# Exploring a minibinder against PhoP

The target was the alkaline phosphatase synthesis transcriptional regulatory protein PhoP from *Microcella alkaliphila*, or possibly one domain of it.

Target sequence: MREGFDSAATITMSAVEPPTPVRLDLSRHAVVRGHTVIPLSVREVEALALLAAEPGRVVRRSELTTAIWGDDPPSGARALDMVIRRIREKLGPGGDAIRSVRGAGFVLVSHPSLEVTARPA

Starting binder sequence: QPTFLALYKAVKKKKGKYSKRTAKREALYLVVKQLYDNKEIDIFQFARLKVDALFKGIKDEERFKEILEVLPTEKTREKMKKAIEEYKNI

The two are predicted to dock like this:
Amino acid sequence: MREGFDSAATITMSAVEPPTPVRLDLSRHAVVRGHTVIPLSVREVEALALLAAEPGRVVRRSELTTAIWGDDPPSGARALDMVIRRIREKLGPGGDAIRSVRGAGFVLVSHPSLEVTARPA
Amino acid sequence: QPTFLALYKAVKKKKGKYSKRTAKREALYLVVKQLYDNKEIDIFQFARLKVDALFKGIKDEERFKEILEVLPTEKTREKMKKAIEEYKNI
Repeated sequence: MREGFDSAATITMSAVEPPTPVRLDLSRHAVVRGHTVIPLSVREVEALALLAAEPGRVVRRSELTTAIWGDDPPSGARALDMVIRRIREKLGPGGDAIRSVRGAGFVLVSHPSLEVTARPA
Repeated sequence: QPTFLALYKAVKKKKGKYSKRTAKREALYLVVKQLYDNKEIDIFQFARLKVDALFKGIKDEERFKEILEVLPTEKTREKMKKAIEEYKNI
């Protein structure tokens, strides 16, 4: 029951509710979309943790493959692209925060649909 | 907690065909992983230091200094200083 009638059940409101940003919670290995918690795989967490460690920094493809597969990266580009695609799918509208930089890698930028949970104390 | 040297020897035994360079990097990564597993560093520090160990390596004193600056406490820095010293002496 991921599609709720909650927006229709908001009795005091007459307008479409603004989209809730998805929250990336790497300490929980999860994406939180409203009340739904979507688990991240180990590979997805490793990629996201590196991208989110320094937002705005272009992370090279070789850095990401090292973070995910260590000294035994898969040949070709397909495996990393699949991990990034799955992340974007889980982030929904927040997936637009992960930008491809042709010939270089990926970067996590500020985006109104994505909230990255600050480091807990 | 295994030392860097103990981890290095275990890596060489288990992965006998690893070069000395690759085994040193893997052992350093395992030290970083111990810090993360013990909650001494957070997931962002772990991600950064994992790539530093495995991808970038430690080539000089400037690099050692950068690694130490990421670490959050003096206790954790002392553990890493010990590992770096052993790393340098292999």

All structures and outcomes here were computed, and none was checked by experiment.

## Round 1: Y36->L, D42->E

The binder mutations Y36->L and D42->E were predicted to diminish binding sharply. Y36, in helix 2, had only grazed the target's H29, while the loop residue D42 had formed a salt bridge with the target's R119. Glutamate kept the charge but lengthened the side chain, and leucine removed an aromatic ring. The variant could not be placed reliably on the target, so the starting design remained the current lead.

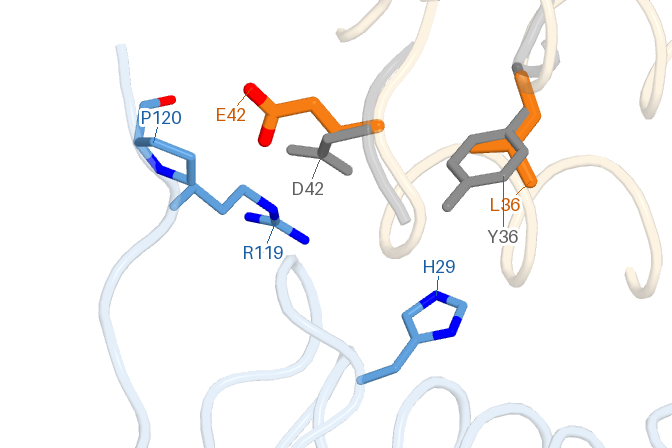
D42->E and Y36->L laid onto the earlier pose near target H29, R119 and P120, with old side chains gray, new ones orange and target residues blue. Each close-up shows one of several predicted models, with close polar atoms joined by dashes; only those that persist from model to model count as bonds in the text.

## Round 2: T22->Q, I90->V

Together, T22->Q and I90->V were predicted to be helpful, and both were carried forward. T22, in helix 2, had brushed the target's D71, but neither Q22 nor the C-terminal V90 made a lasting contact. Elsewhere, binder R63 gained a salt bridge with the target's E54, and binder D42 lost its bridge to R119. Any benefit was therefore probably indirect.

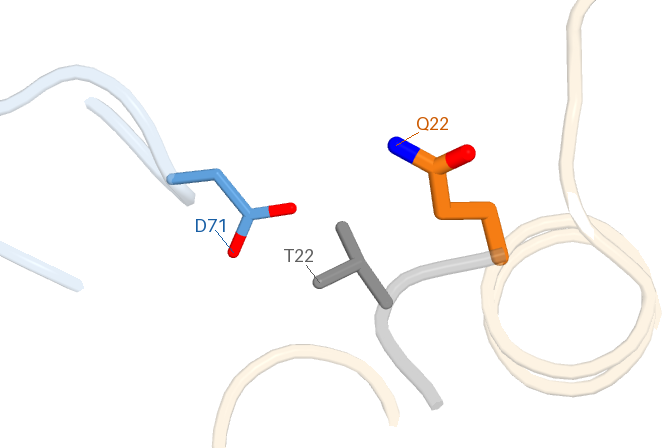
T22->Q beside the target's D71.

## Round 3: R48->Y, K50->L, R63->L

The combination R48->Y, K50->L and R63->L was predicted to be very harmful. In helix 3, R48 had rested against the target's A53 and E54, while K50 had formed a salt bridge with E46 and a hydrogen bond to the backbone of A67. R63, in helix 4, had paired with E54. Stripping these positive charges from beside an acidic patch may explain why no dependable binding arrangement emerged.

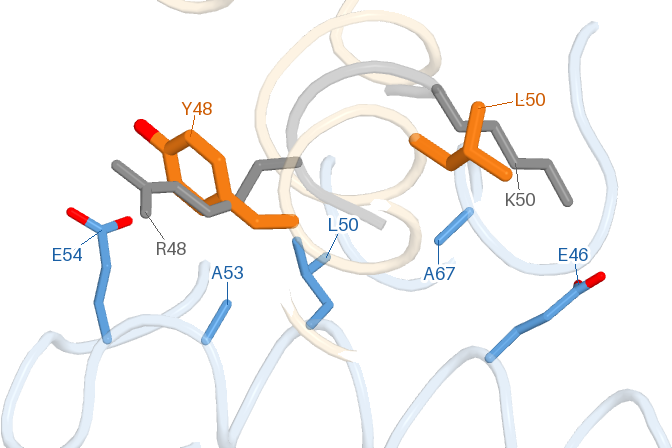
R48->Y and K50->L laid onto the earlier pose, with target E46, L50, A53, E54 and A67.

## Round 4: I43->L, F44->L, F55->W

With I43->L, F44->L and F55->W, predicted binding fell steeply. In helix 3, I43 had covered the target's L26 and A49, and F44 had lain across L26, A49, A52, A53 and A118. The loop residue F55 had leaned on the target's T66. All the replacements were hydrophobic, yet the complex became uncertain, suggesting that shape mattered as well as greasiness.

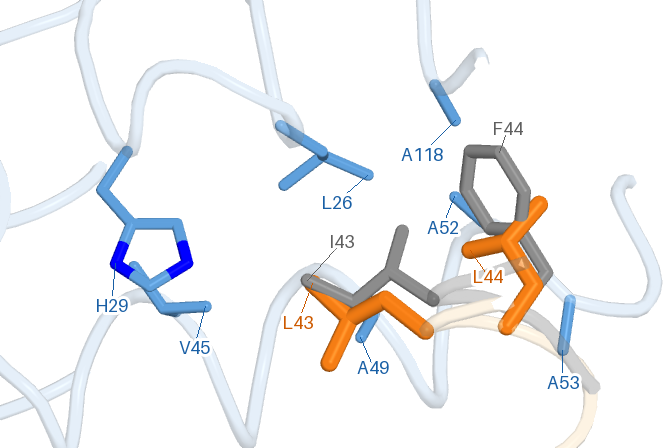
F44->L and I43->L near target L26, A49, A52, A53 and A118.

## Round 5: R48->E, V51->F

R48->E with V51->F was expected to diminish binding greatly. The first mutation put a negative charge where arginine had met the target's E54. The second put a large ring where V51, in helix 3, had nestled against the target's L50 and A67. Repulsion, crowding or both could account for the lack of a well-defined complex.

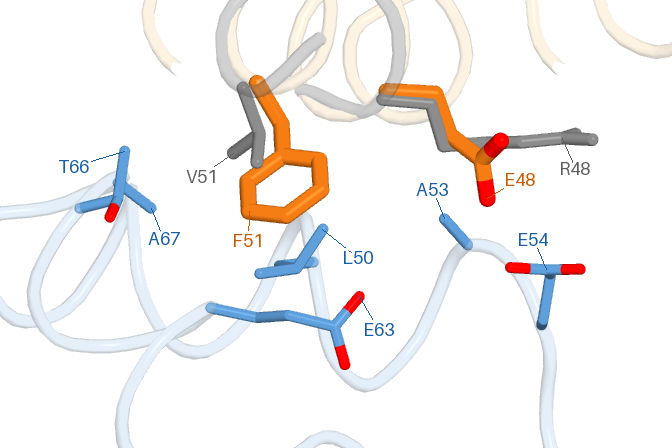
V51->F and R48->E laid onto the earlier pose, with target L50, A53, E54 and A67.

## Round 6: L54->S, R63->Y

Pairing L54->S with R63->Y was predicted to do considerable harm, leaving the binder's placement unresolved. L54, in helix 3, had only skimmed the target's D71. R63 had bridged to the target's E54, which neutral tyrosine could not do, although it had also sat near the like-charged R57. Serine supports a helix less well than leucine, so the binder's own fold may have suffered too.

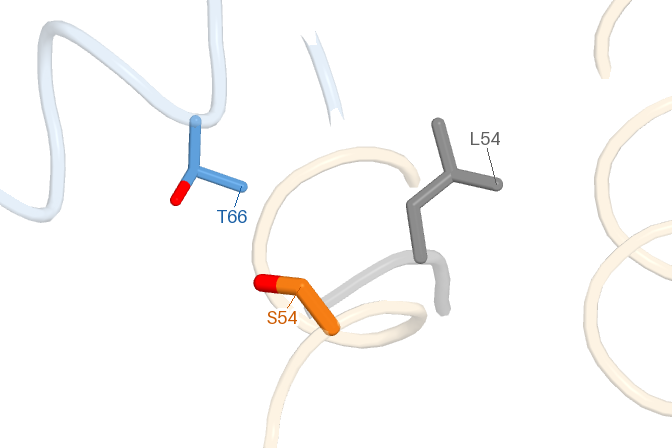
L54->S near the target's T66.

## Round 7: D42->E, A47->V, R48->K

Although chemically modest, D42->E, A47->V and R48->K were predicted to be strongly harmful. D42 no longer had a regular partner in the current lead, and lysine preserved the charge at position 48. A47, in helix 3, had sat against the target's A49 and L50. Alanine lets helices approach closely, and branched valine may have wedged them apart, but no trustworthy structure was available to show this.

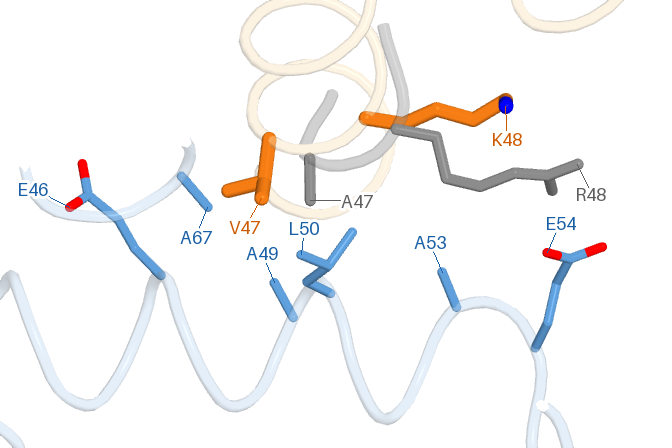
A47->V and R48->K facing target A49, L50, A53 and E54.

## Round 8: I43->W, K50->I

A large drop in predicted binding followed I43->W and K50->I. Tryptophan brought much more bulk to the spot where isoleucine had met the target's L26 and A49. At position 50, isoleucine could supply neither the salt bridge to the target's E46 nor the side-chain hydrogen bond to A67. The variant found no convincing fit.

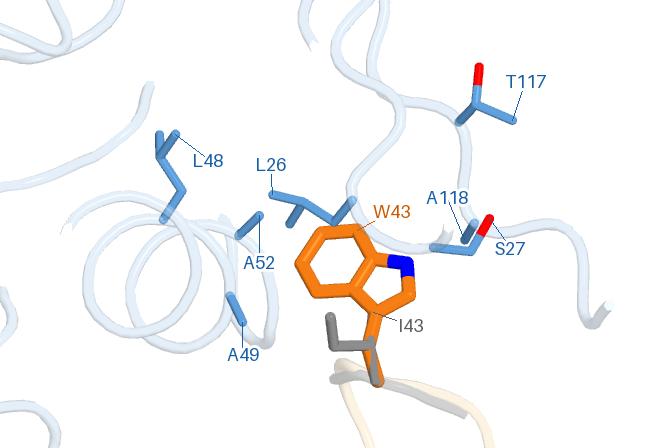
I43->W laid onto the earlier pose, near target L26, A49, A52 and A118.

## Round 9: R48->E, V51->A

R48->E and V51->A were also predicted to be very harmful, with no clear docking position. Alanine offered less surface to the target's L50 and A67 than valine had. Since the charge reversal beside the target's E54 had now fared badly with both a larger and a smaller residue at position 51, it was a reasonable suspect, though it was never tested alone.

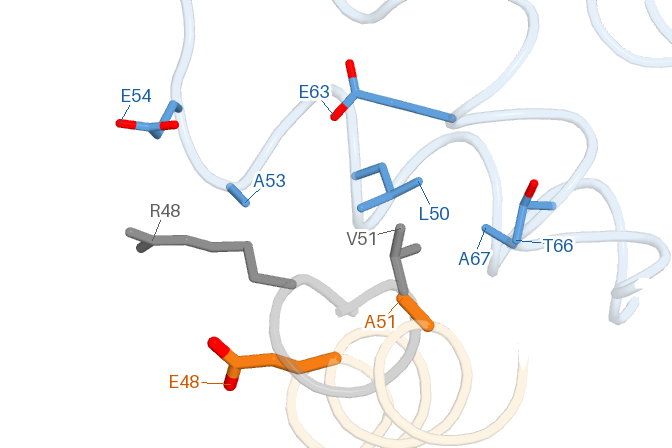
V51->A and R48->E near target L50, A53, E54 and A67.

## Round 10: R48->E, K50->R, V51->F

Combining R48->E, K50->R and V51->F was predicted to diminish binding severely. Arginine at position 50 could in principle still have paired with the target's E46, though its broad tip might not have matched lysine's reach to the A67 backbone. It did not rescue the mutations of round 5, and the unresolved complex said little about arginine itself.

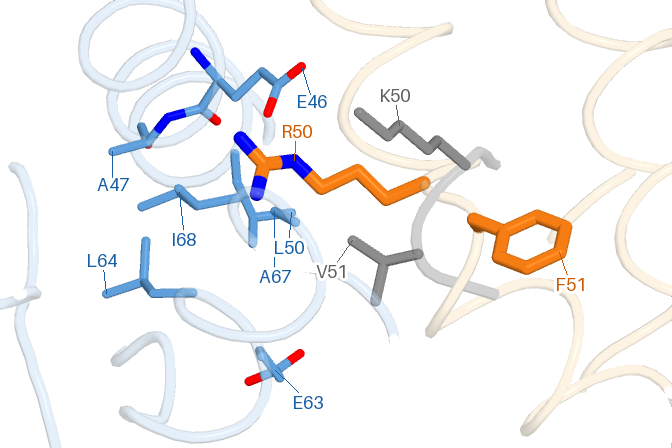
K50->R and V51->F laid onto the earlier pose, with target E46, L50, E63 and A67.

## Round 11: K39->E, I43->V

The computed effect of K39->E and I43->V was a major loss of binding. K39, in a loop, had made only glancing contact with the target's last residue, A121. Valine, one carbon smaller than isoleucine, may have covered the target's L26 and A49 less fully. With no reliable complex, that could not be separated from the charge reversal.

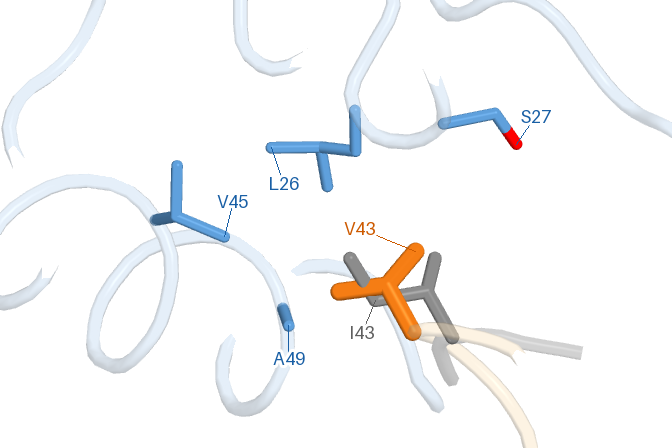
I43->V beside target L26, V45 and A49.

## Round 12: K17->G, F44->E

K17->G plus F44->E was predicted to be highly harmful, and the binder's position became uncertain. The loop residue K17 had no consistent target partner, whereas F44 had covered the nonpolar patch around the target's L26, A49, A52 and A53. Burying a carboxylate without a partner is costly, making F44->E the likelier cause.

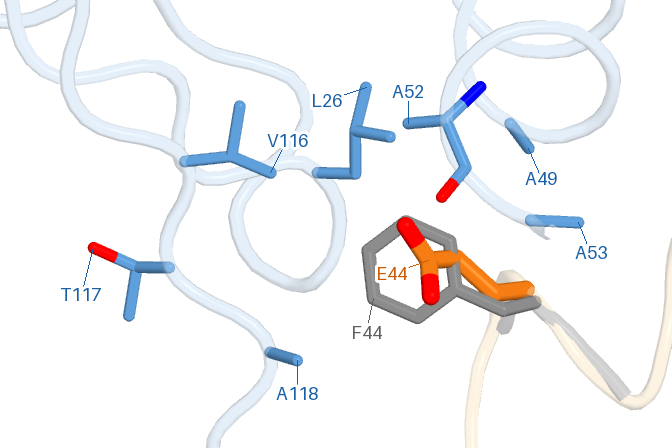
F44->E laid onto the earlier pose, among target L26, A49, A52, A53 and A118.

## Round 13: F44->Y, R48->Q

F44->Y and R48->Q were predicted to diminish binding, though less drastically. Y44 kept the ring's contacts with the target's L26, A49, A52 and A53, and exchanged A118 for R119. Q48 still touched A53 but lost E54. Binder I43 shifted from the target's A49 to V45, and D42 regained its bridge to R119. An aromatic ring apparently helped preserve the arrangement, but the added hydroxyl or the lost charge came at a cost.

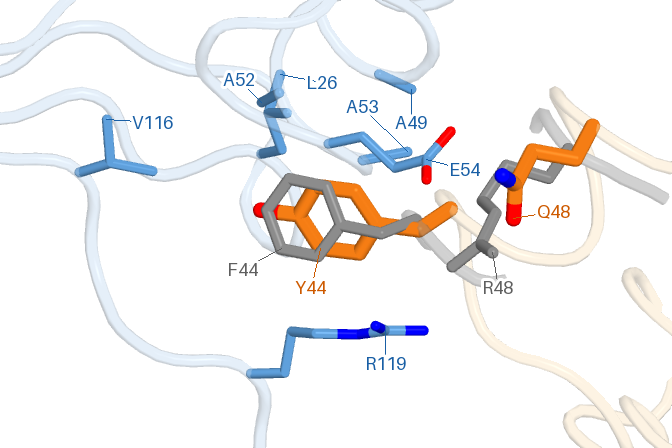
F44->Y and R48->Q with target L26, A49, A52, A53, E54 and R119.

## Round 14: F44->I, V51->Y

For F44->I with V51->Y, the prediction was much diminished binding and no settled complex. Isoleucine lacked the flat face that F44 had spread over the target's alanine-rich patch. Tyrosine, like phenylalanine before it, may have been too large for the space that V51 occupied beside the target's L50 and A67.

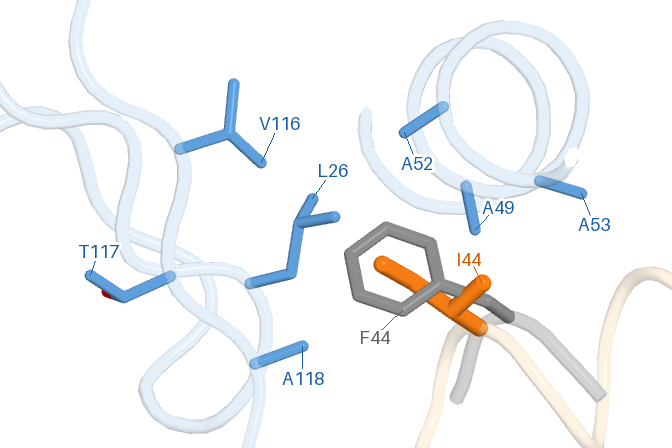
F44->I near target L26, A49, A52, A53 and A118.

## Round 15: R25->K, I43->S, F55->Y

R25->K, I43->S and F55->Y were together predicted to be very harmful. R25, in helix 2, had just reached the target's D71, and F55 had rested on T66; both replacements were conservative. Small, polar serine was the bigger departure, giving up the hydrophobic cover for the target's L26 and A49. That plausibly contributed to the loss of a defined fit.

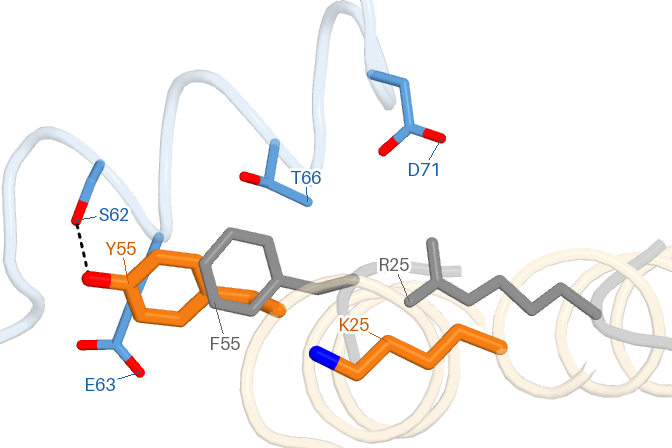
F55->Y and R25->K near target S62, E63, T66 and D71.

## Round 16: I43->L, F44->Y

Predicted binding dropped heavily with I43->L and F44->Y. Both positions had shared the target's L26 and A49, and the variant could no longer be docked with confidence. Because Y44 had held its place in round 13, suspicion fell on leucine's different branching at position 43, or on changing both neighbours at once.

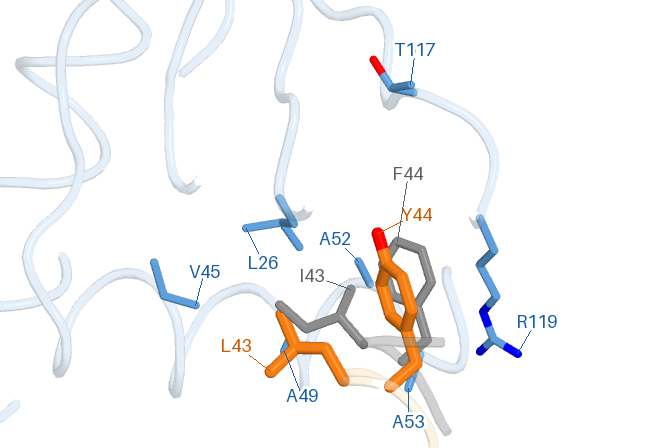
F44->Y and I43->L with target L26, V45, A49, A52 and A53.

## Round 17: A10->E, L35->M, F55->N

A10->E, L35->M and F55->N were predicted to boost binding greatly, and this variant became the current lead. Position 10 in helix 1 and position 35 in helix 2 had no lasting target contact before or after. N55 only brushed the target's T66, where phenylalanine had pressed against it.

Elsewhere, binder R25 gained a salt bridge with the target's D71. Binder I43 lost contact with A49, R48 lost its close packing with E54, and R63 lost its bridge to E54. A polar residue at position 55 may have suited the polar surroundings of T66 and let the binder resettle, but no single mutation could be credited.

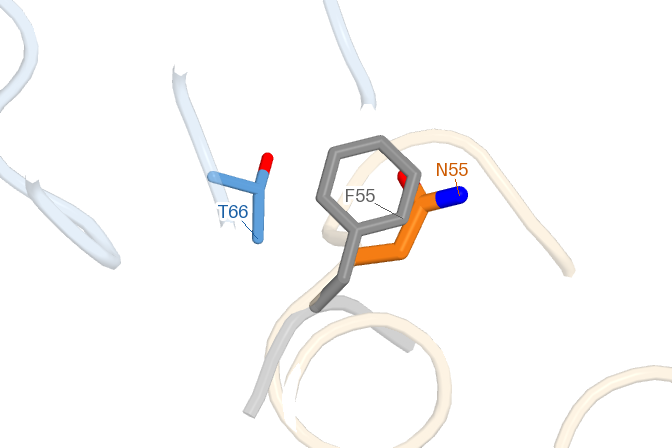
F55->N beside the target's T66.

## Round 18: Q22->I, R48->A, L54->Y

The set Q22->I, R48->A and L54->Y was predicted to diminish binding sharply, leaving no credible complex. In the current lead, R48 lay against the target's L50 and A53 and formed a salt bridge with E54, despite the nearby R57. Alanine removed both reach and charge. Q22 had only grazed the target's D71, and L54 had skimmed T66, G70 and D71, so R48 seemed the most substantial loss.

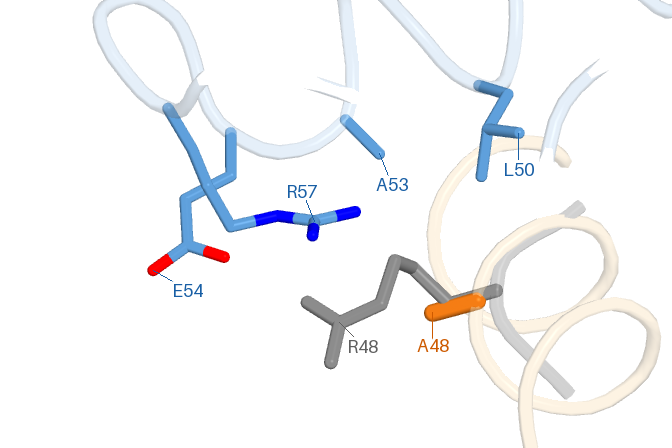
R48->A laid onto the earlier pose, with target L50, A53, E54 and R57.

## Round 19: A6->E, D52->A

A6->E and D52->A were predicted to be helpful, and both were kept. Neither position, in helices 1 and 3 respectively, made a persistent target contact before or after, although binder R48 regained its packing against the target's E54. Alanine favors helices more than aspartate does and may have steadied helix 3, but the contacts alone did not explain the gain.

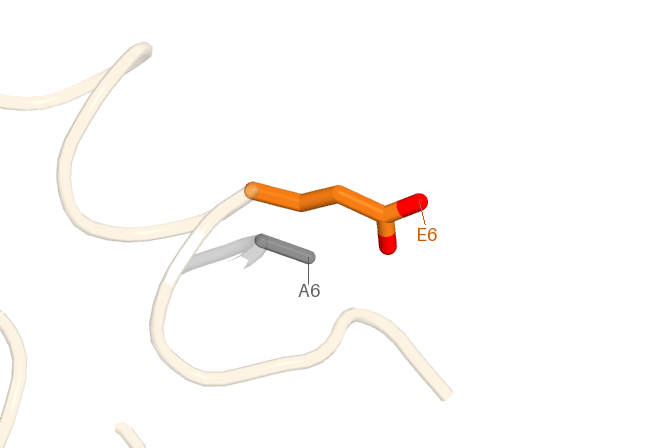
A6->E, with no target residue close enough to be drawn.

## The resulting design

The round 19 design was the best overall, with a confidently modelled interface and far better predicted binding than the start. It carried A6->E, A10->E, T22->Q, L35->M, D52->A, F55->N and I90->V.

Final binder sequence: QPTFLELYKEVKKKKGKYSKRQAKREALYLVVKQMYDNKEIDIFQFARLKVAALNKGIKDEERFKEILEVLPTEKTREKMKKAIEEYKNV

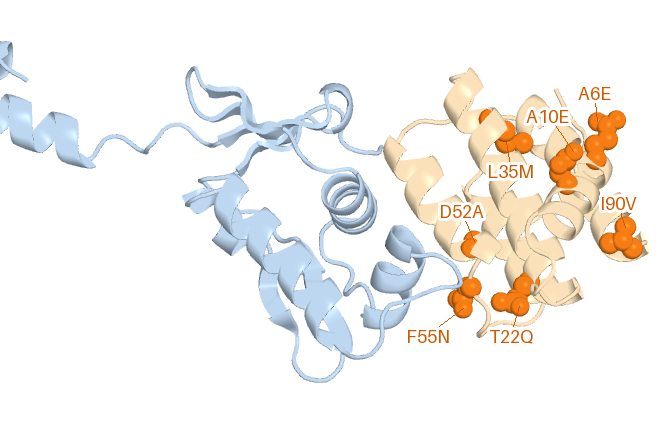
The whole final complex, with the target pale blue, the binder pale orange and side chains that differ from the start as orange spheres.

## What the predictions favor

The predictions favored a hydrophobic face on binder helix 3, laid against the target's helices. That face had isoleucine at 43 against the target's L26, phenylalanine at 44 over L26, A49, A52, A53 and A118, a small alanine at 47 against A49 and L50, and a compact valine at 51 against L50, E63 and A67.

Around it, they favored positive side chains meeting the target's acids: binder R48 with E54, K50 with E46 and the A67 backbone, and R25 with D71. The salt bridges from binder D42 and R63 appeared dispensable, as did the ring at position 55.

The changes to avoid were charge or lost aromaticity at 44, reshaping at 43, 47 or 51, and loss of positive charge at 48 or 50. Every variant that altered these positions was predicted to bind worse, although mutations always came in groups, so individual preferences remained inferences. The predicted gains came from changes at the rim or away from the target, with this core left intact.